Substitutions in a minibinder against Streptomyces spore-associated protein A

Target, spore-associated protein A: MNRLIARTLATLGVAGAAVATTVSVAPNAAAATYNGGCGAGYGVVNSASVGTVGTVFLTYNSSTGRNCVVTIRNSSGSATTICEKLWTDSDSDSKCEPNLTTWGGPIYLYASGECVSWRGTIGSVTGGKNDTNCGT

Starting minibinder, 92 residues: MPKLTQEELRKIYDLLRNEAQERRDELVKKDPGLTKEERWEIRDRLEDIVLYYAMLFQEANESGISVESIFQELYEEFLRRVAEVLAEYASN

Predicted structure:
Amino acid sequence: MNRLIARTLATLGVAGAAVATTVSVAPNAAAATYNGGCGAGYGVVNSASVGTVGTVFLTYNSSTGRNCVVTIRNSSGSATTICEKLWTDSDSDSKCEPNLTTWGGPIYLYASGECVSWRGTIGSVTGGKNDTNCGT
Amino acid sequence: MPKLTQEELRKIYDLLRNEAQERRDELVKKDPGLTKEERWEIRDRLEDIVLYYAMLFQEANESGISVESIFQELYEEFLRRVAEVLAEYASN
């Protein structure tokens, strides 16, 4: 999304980036459950699979009109990059974090009354939905 | 003076980021005339501030300085710098 995310990836990725060996182990694990990562006042209003490796959750806080996204692996594993993207026609946010074993996020976006599109990425695998939850 | 873990430093980064963006969101809510480009510019500039103060906390922790002992002063400075950016975009 922006240059700070790129800087963060470059800085943190050096420690683990020497080996691009995390190929393709996608166990048929149960879908992750929401972990509360968006904090108090946010409840799950939607979710999507991230391939077979995780779940991305959309949450909402009706007191603030803010949406929040977290991306959670179905099983903890080797460190990898986890990213979130959340956008409307008028605004967007995203974040990528290297060296995560369990989950990424949170990111937040005010979007009261607008449809939201959202994504979670774990390594090279992405899931999400477009134009959902339009009435909140 | 306990040294913070990487997870605790990550939580400080998330706190700063959310705080800056809550204030940005209040401006966006009050000023429908802000263009999409202005909204992105504000977010980008605030993220520079967030990263700078997150880095100061990380460097203090690595140097053995108690983050607790410096938190309030740096956090208040952080909030002032966030407010300065937002004031540039406040409507006339």

The site lay mainly on the target's strands and loops. It offered acidic D91, D93 and E97, basic R66 and K95, aromatic Y108 and Y110, and exposed backbone around W103 and G105. The binder approached it with helices 1 and 2. All structures, and all judgments of whether binding rose, fell or held, were computed rather than measured. Each mutant carried one substitution in the binder and was compared with the reference, the best design up to that point.

D14→H was predicted to strengthen binding to the target. On helix 1, the aspartate had formed a salt bridge with target K95, but it also sat near the negative charge of target E97. Histidine hydrogen-bonded to E97 and to the backbone of target G105, and rested against that glycine and the adjoining P106. Binder Y13 meanwhile gained a hydrogen bond to target K95. Trading repulsion for a hydrogen bond probably helped, as did the closer fit to the loop. This mutant became the reference.

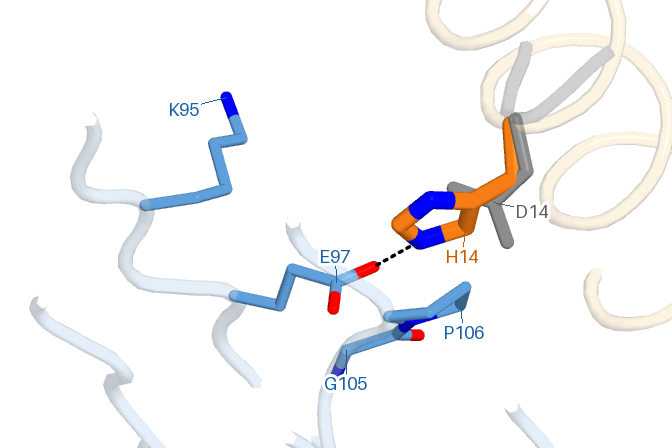
D14→H with the old side chain in gray, the new one in orange, and target K95, E97, G105 and P106 in blue. Each close-up shows one of several predicted models, with close polar atoms joined by dashes; only those that persist from model to model count as bonds in the text.

When R10→E was assessed, the modelled binder fell far short of the reference. This helix 1 arginine had paired with target E97, lain against L100 and hydrogen-bonded to the target backbone at W103 and G105. Glutamate only grazed target R3, and the binder shifted. A carboxylate cannot donate those hydrogen bonds and would repel E97, which likely explained the loss.

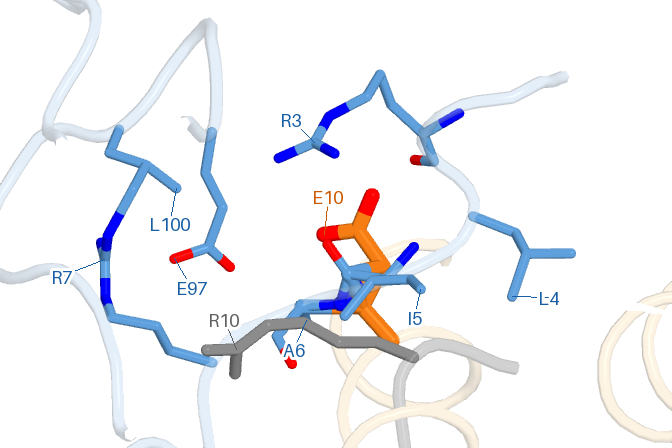
R10→E, with target residues including R3, E97 and L100.

Swapping in K36→Y gave a weaker predicted binder. From helix 2, the lysine had hydrogen-bonded to the backbone of target D89 and touched the neighboring S90. Tyrosine kept only the S90 contact. The pose also moved, and binder D25 came near the like charge of target D91, so the missing hydrogen bond may not have been the only cost.

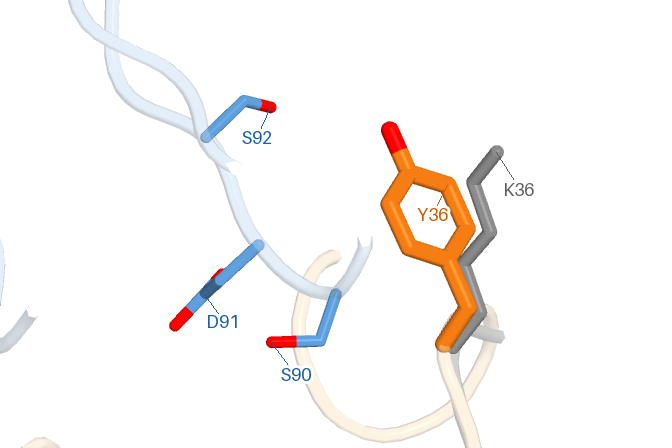
K36→Y near target S90, D91 and S92, with the old binder laid onto the new pose.

With H14→N, computed binding stayed about level. Asparagine gave up the histidine's hydrogen bonds to target E97 and G105, but made one to target K95 and still touched P106 in a shifted pose. Both histidine and asparagine are polar without being negative, which suggested that removing the aspartate's charge had been much of the earlier benefit. The reference kept H14.

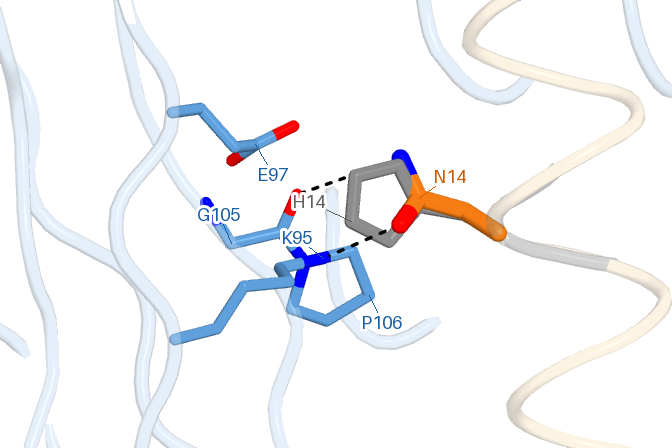
H14→N among target K95, E97, G105 and P106, with the old binder laid onto the new pose.

The R43→H mutant was classed as sharply lowering predicted affinity. Arginine had reached from helix 2 to form salt bridges with target D91 and D93 and a hydrogen bond to the backbone of S92 between them. Histidine contacted only D93, and the binder moved. Being shorter and mostly uncharged, it seemed unable to serve this whole acidic patch.

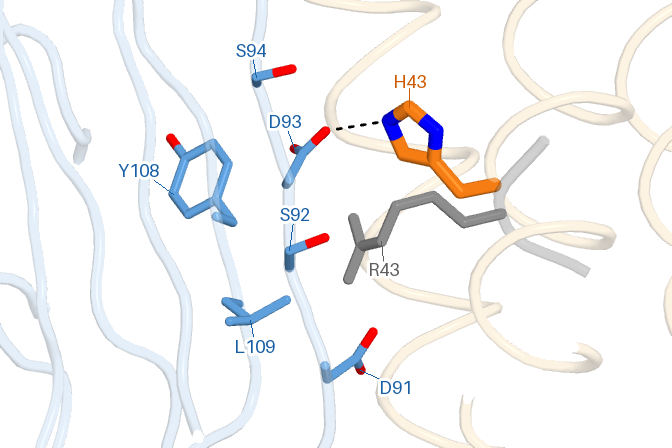
R43→H, with target residues including D91, S92 and D93.

E47→R was predicted to weaken binding greatly. In the reference, this helix 2 glutamate formed a salt bridge with target K95. Arginine found no lasting partner, the pose changed, and binder Y13 lost its hydrogen bond to the same lysine. Although the nearby binder R43 faced acids, position 47 faced a base and apparently needed the opposite charge.

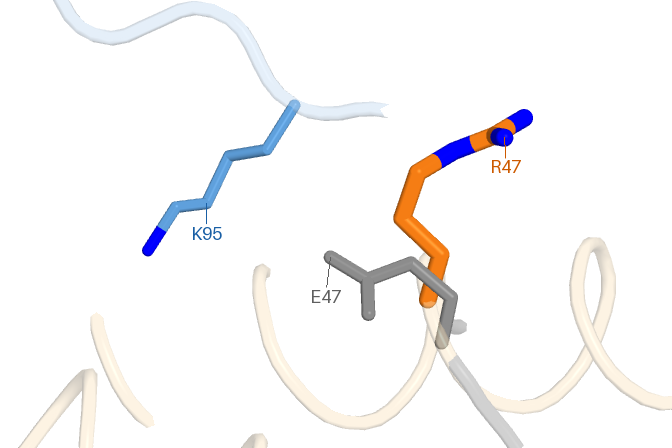
E47→R beside target K95.

On assessment, Y13→W underperformed the reference in predicted binding. The helix 1 tyrosine had both leaned on target K95 and hydrogen-bonded to it. Tryptophan lay against target K95 and E97 in an altered pose, without the hydrogen bond. The larger ring's surface did not appear to make up for a well-placed hydroxyl.

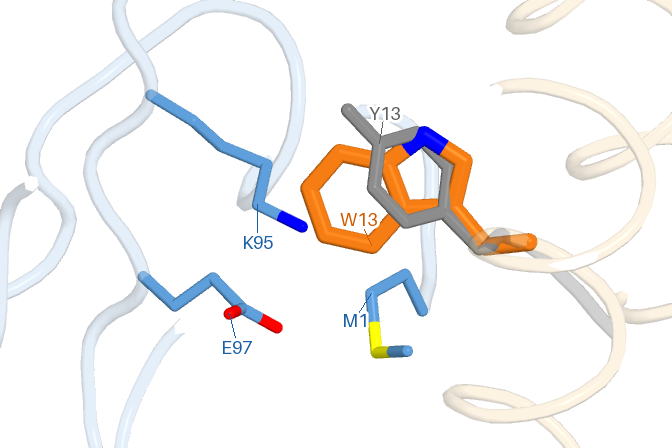
Y13→W with target M1, K95 and E97.

Introducing R17→Y left a far weaker predicted binder. This helix 1 arginine had made a salt bridge with target D93 and a hydrogen bond to the backbone of S94. As the binder shifted, tyrosine hydrogen-bonded to target D93 and the Y108 backbone, and nestled against target I107 and Y108. These new contacts looked reasonable, but they probably could not replace the charge pair. Binder Y13 also lost its hydrogen bond to target K95.

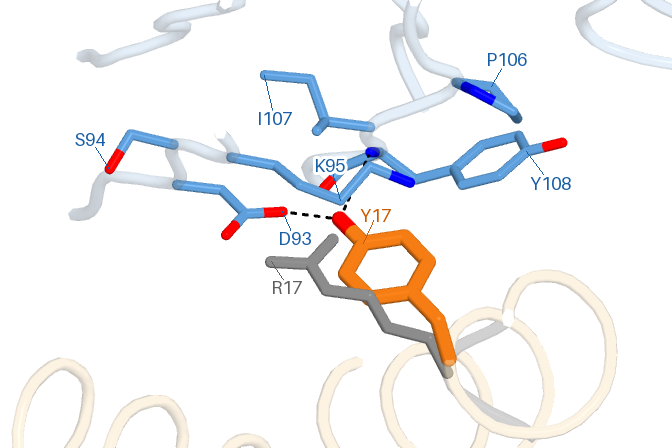
R17→Y, with target residues including D93, S94, I107 and Y108.

Given R43→K, computed binding dropped. Lysine preserved the salt bridge to target D93 and touched S92, but lost the bridge to target D91 and the backbone hydrogen bond. The penalty was smaller than with histidine. Together these mutants suggested that positive charge did part of the job, while arginine's broad, branched tip was needed to span the patch.

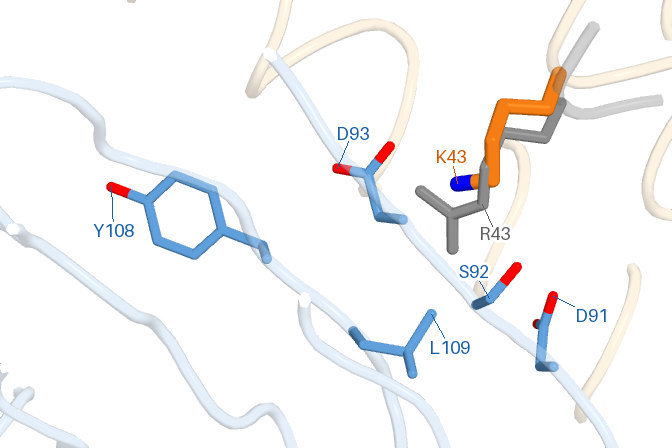
R43→K, with target residues including D91, S92 and D93.

D25→V was rated as strongly affinity-lowering in the prediction. The helix 1 aspartate had formed a salt bridge with target R66 and rested on target Y110. The valine mutant could not be placed reliably on the target, so its contacts could not be read. Leaving R66 facing a nonpolar side chain was one plausible cause, and valine's poor fit to helices was another.

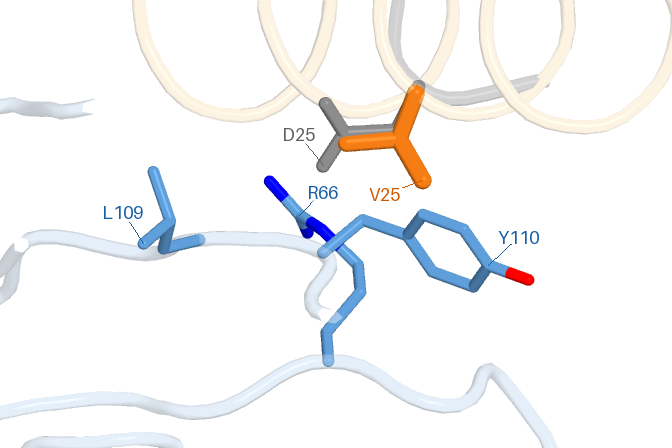
D25→V laid onto the earlier design's pose, with target R66, L109 and Y110.

R17→W greatly weakened predicted binding. It removed the arginine that had engaged target D93 and S94, and no trustworthy arrangement of the complex emerged. Both aromatic replacements had now fared badly here, consistent with a need for a flexible, positive side chain.

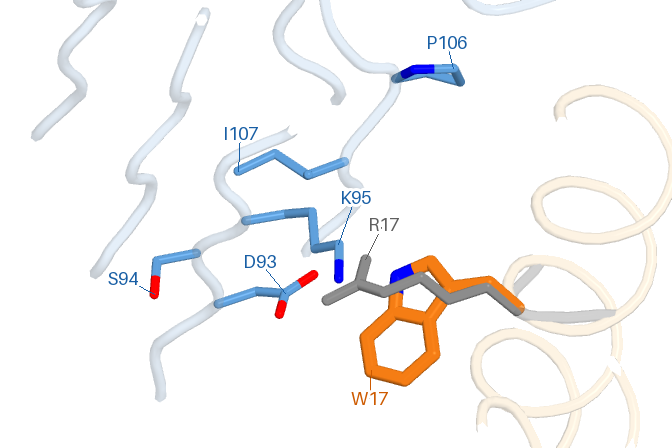
R17→W laid onto the earlier design's pose, with target residues including D93, S94 and K95.

When R24→Q was evaluated, the modelled binder did worse than the reference. The arginine on helix 1 had formed a salt bridge with target D91, whereas glutamine hardly reached that residue. The rest of the interface held, which pointed fairly directly to the lost charge pair.

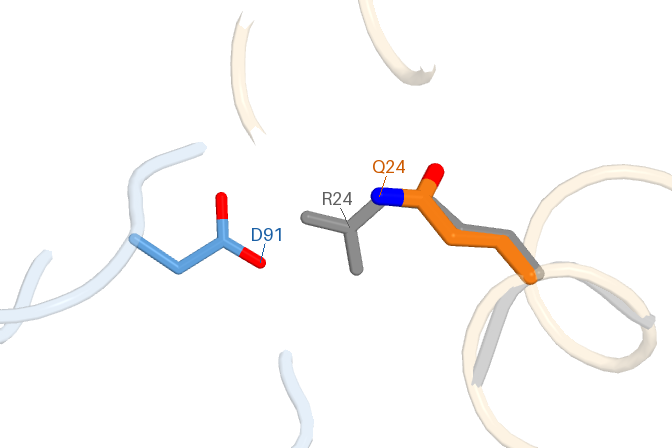
R24→Q near target D91, with the old binder laid onto the new pose.

Swapping in K11→L produced a stronger predicted binder. The lysine on helix 1 had made no consistent contact, while leucine settled against target L12 and W103. The pose adjusted, and binder L15 came to rest on target T8. Leucine probably helped by covering nonpolar surface without sacrificing an existing polar contact. This mutant, carrying both H14 and L11, became the reference.

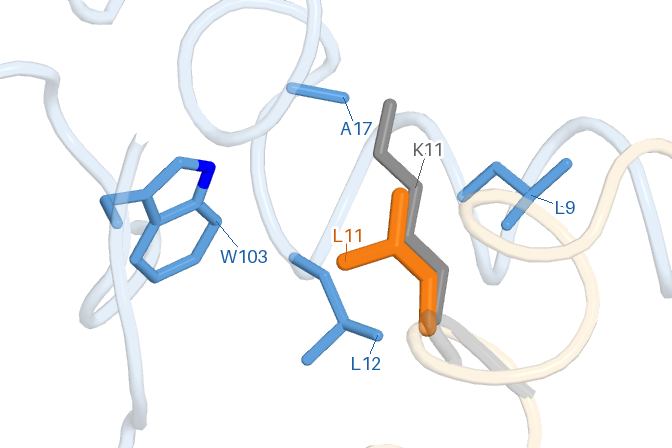
K11→L with target L9, L12, A17 and W103, with the old binder laid onto the new pose.

With S63→A, predicted binding held roughly steady. Neither side chain at this helix 2 position engaged the target consistently. Binder Q72 picked up a contact with target M1 to no clear benefit, and the substitution was not kept.

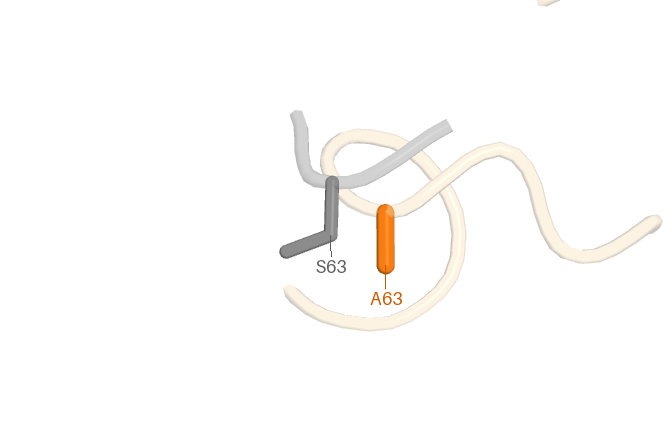
S63→A, with no target residue close enough to be drawn.

K29→R was classed as roughly preserving predicted affinity. The helix 1 lysine had lain against target Y110 and hydrogen-bonded to the backbone of target T64. Arginine kept only the Y110 contact, suggesting that the hydrogen bond added little and that either long side chain could cover the ring. The reference retained K29.

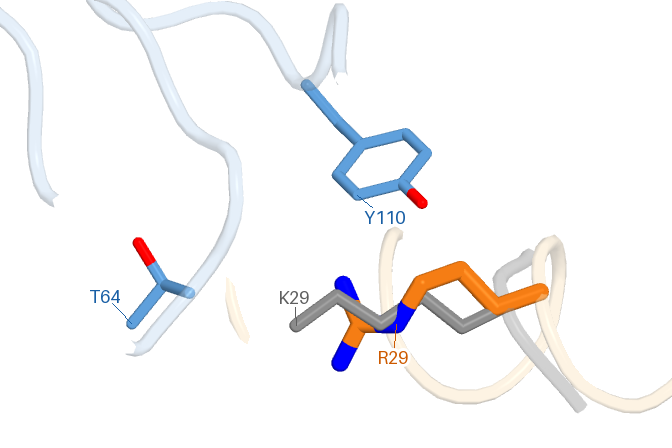
K29→R with target T64 and Y110.

R10→T was predicted to weaken binding severely. Threonine barely reached target E97 and lost the arginine's contacts with target L100, W103 and G105. The binder moved, and its Y13 and H14 lost some of their own contacts. Since a neutral residue was also so costly, the earlier glutamate result probably reflected more than repulsion.

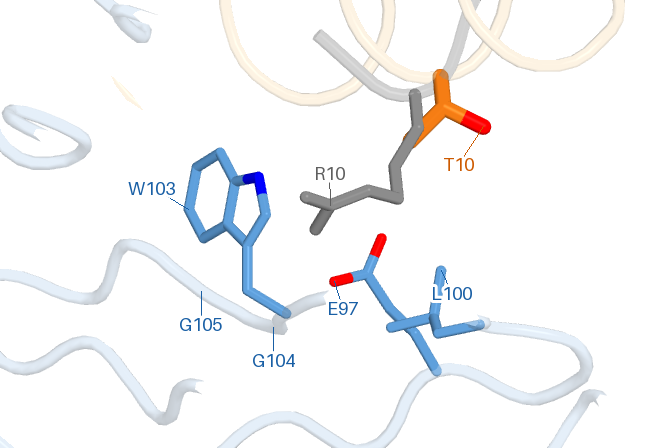
R10→T with target E97, L100, W103, G104 and G105.

Assessed in turn, R10→H fell far below the reference in computed binding. Histidine touched and hydrogen-bonded to target E97, and the pose held, but the salt bridge and the contacts with the target loop were gone. Contact with E97 alone appeared insufficient without arginine's charge and reach.

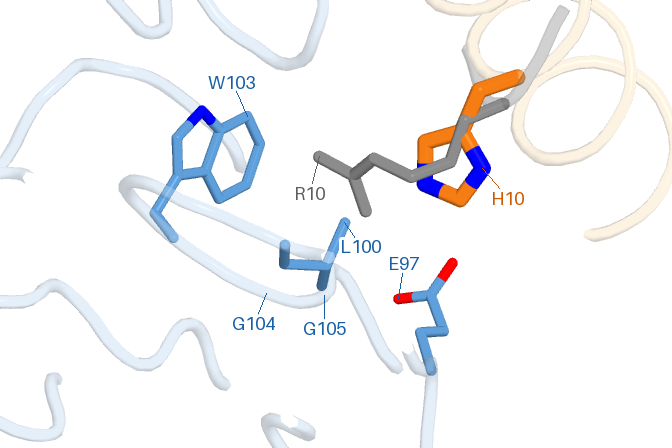
R10→H with target E97, L100, W103, G104 and G105.

Putting in R39→Y left a much weaker predicted binder. The helix 2 arginine had only brushed target S90, and tyrosine made closer contact, including a hydrogen bond, with target D91. However, the pose shifted. Binder R24 lost its salt bridge to that same D91, binder R17 lost its hydrogen bond to target S94, and binder L15 left target T8. The local gain seemed to have displaced more valuable interactions.

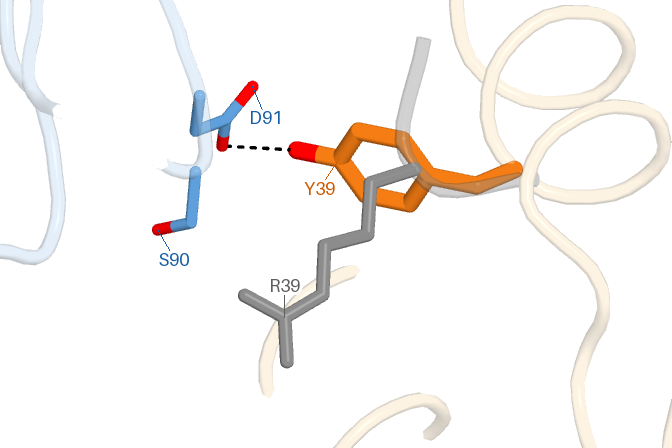
R39→Y with target S90 and D91.

The best design overall carried D14→H and K11→L. Its predicted binding was far better than that of the start, and its interface was modelled with confidence.

Final design: MPKLTQEELRLIYHLLRNEAQERRDELVKKDPGLTKEERWEIRDRLEDIVLYYAMLFQEANESGISVESIFQELYEEFLRRVAEVLAEYASN

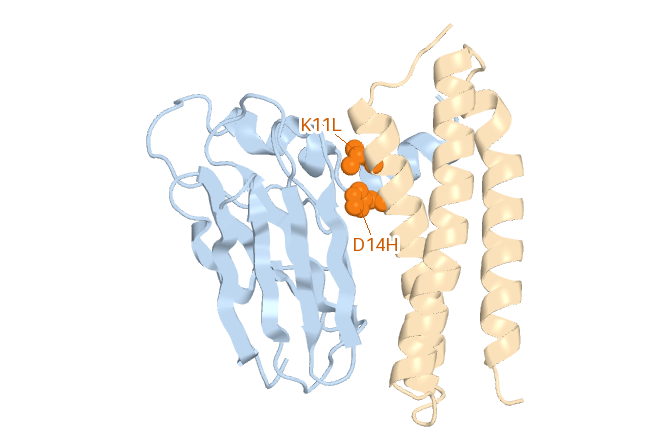
The final complex, with the target in pale blue, the binder in pale orange, and the side chains that differ from the start as orange spheres.

For this target, the predictions favored a binder that matched charges locally. Arginine was preferred at binder position 10, facing target E97 and the nearby loop backbone, and at 17, 24 and 43, facing target D91 and D93. Acidic side chains were favored at binder positions 25 and 47, opposite target R66 and K95 respectively. Tyrosine suited binder position 13 and lysine suited 36, while 29 accepted lysine or arginine. The gains came from a polar, nonacidic residue at 14 and from leucine at 11, against target L12 and W103. In the final model, binder E68, F71 and Y75 on helix 3 also met the target's N-terminal residues, though their contribution went untested.

The predictions disfavored placing an acid beside target E97, reversing or removing the charges paired at binder positions 10, 17, 24, 25, 43 and 47, and replacing the key arginines with shorter or aromatic side chains. They also disfavored a new ring, as at position 39, whose contacts came at the expense of its neighbors.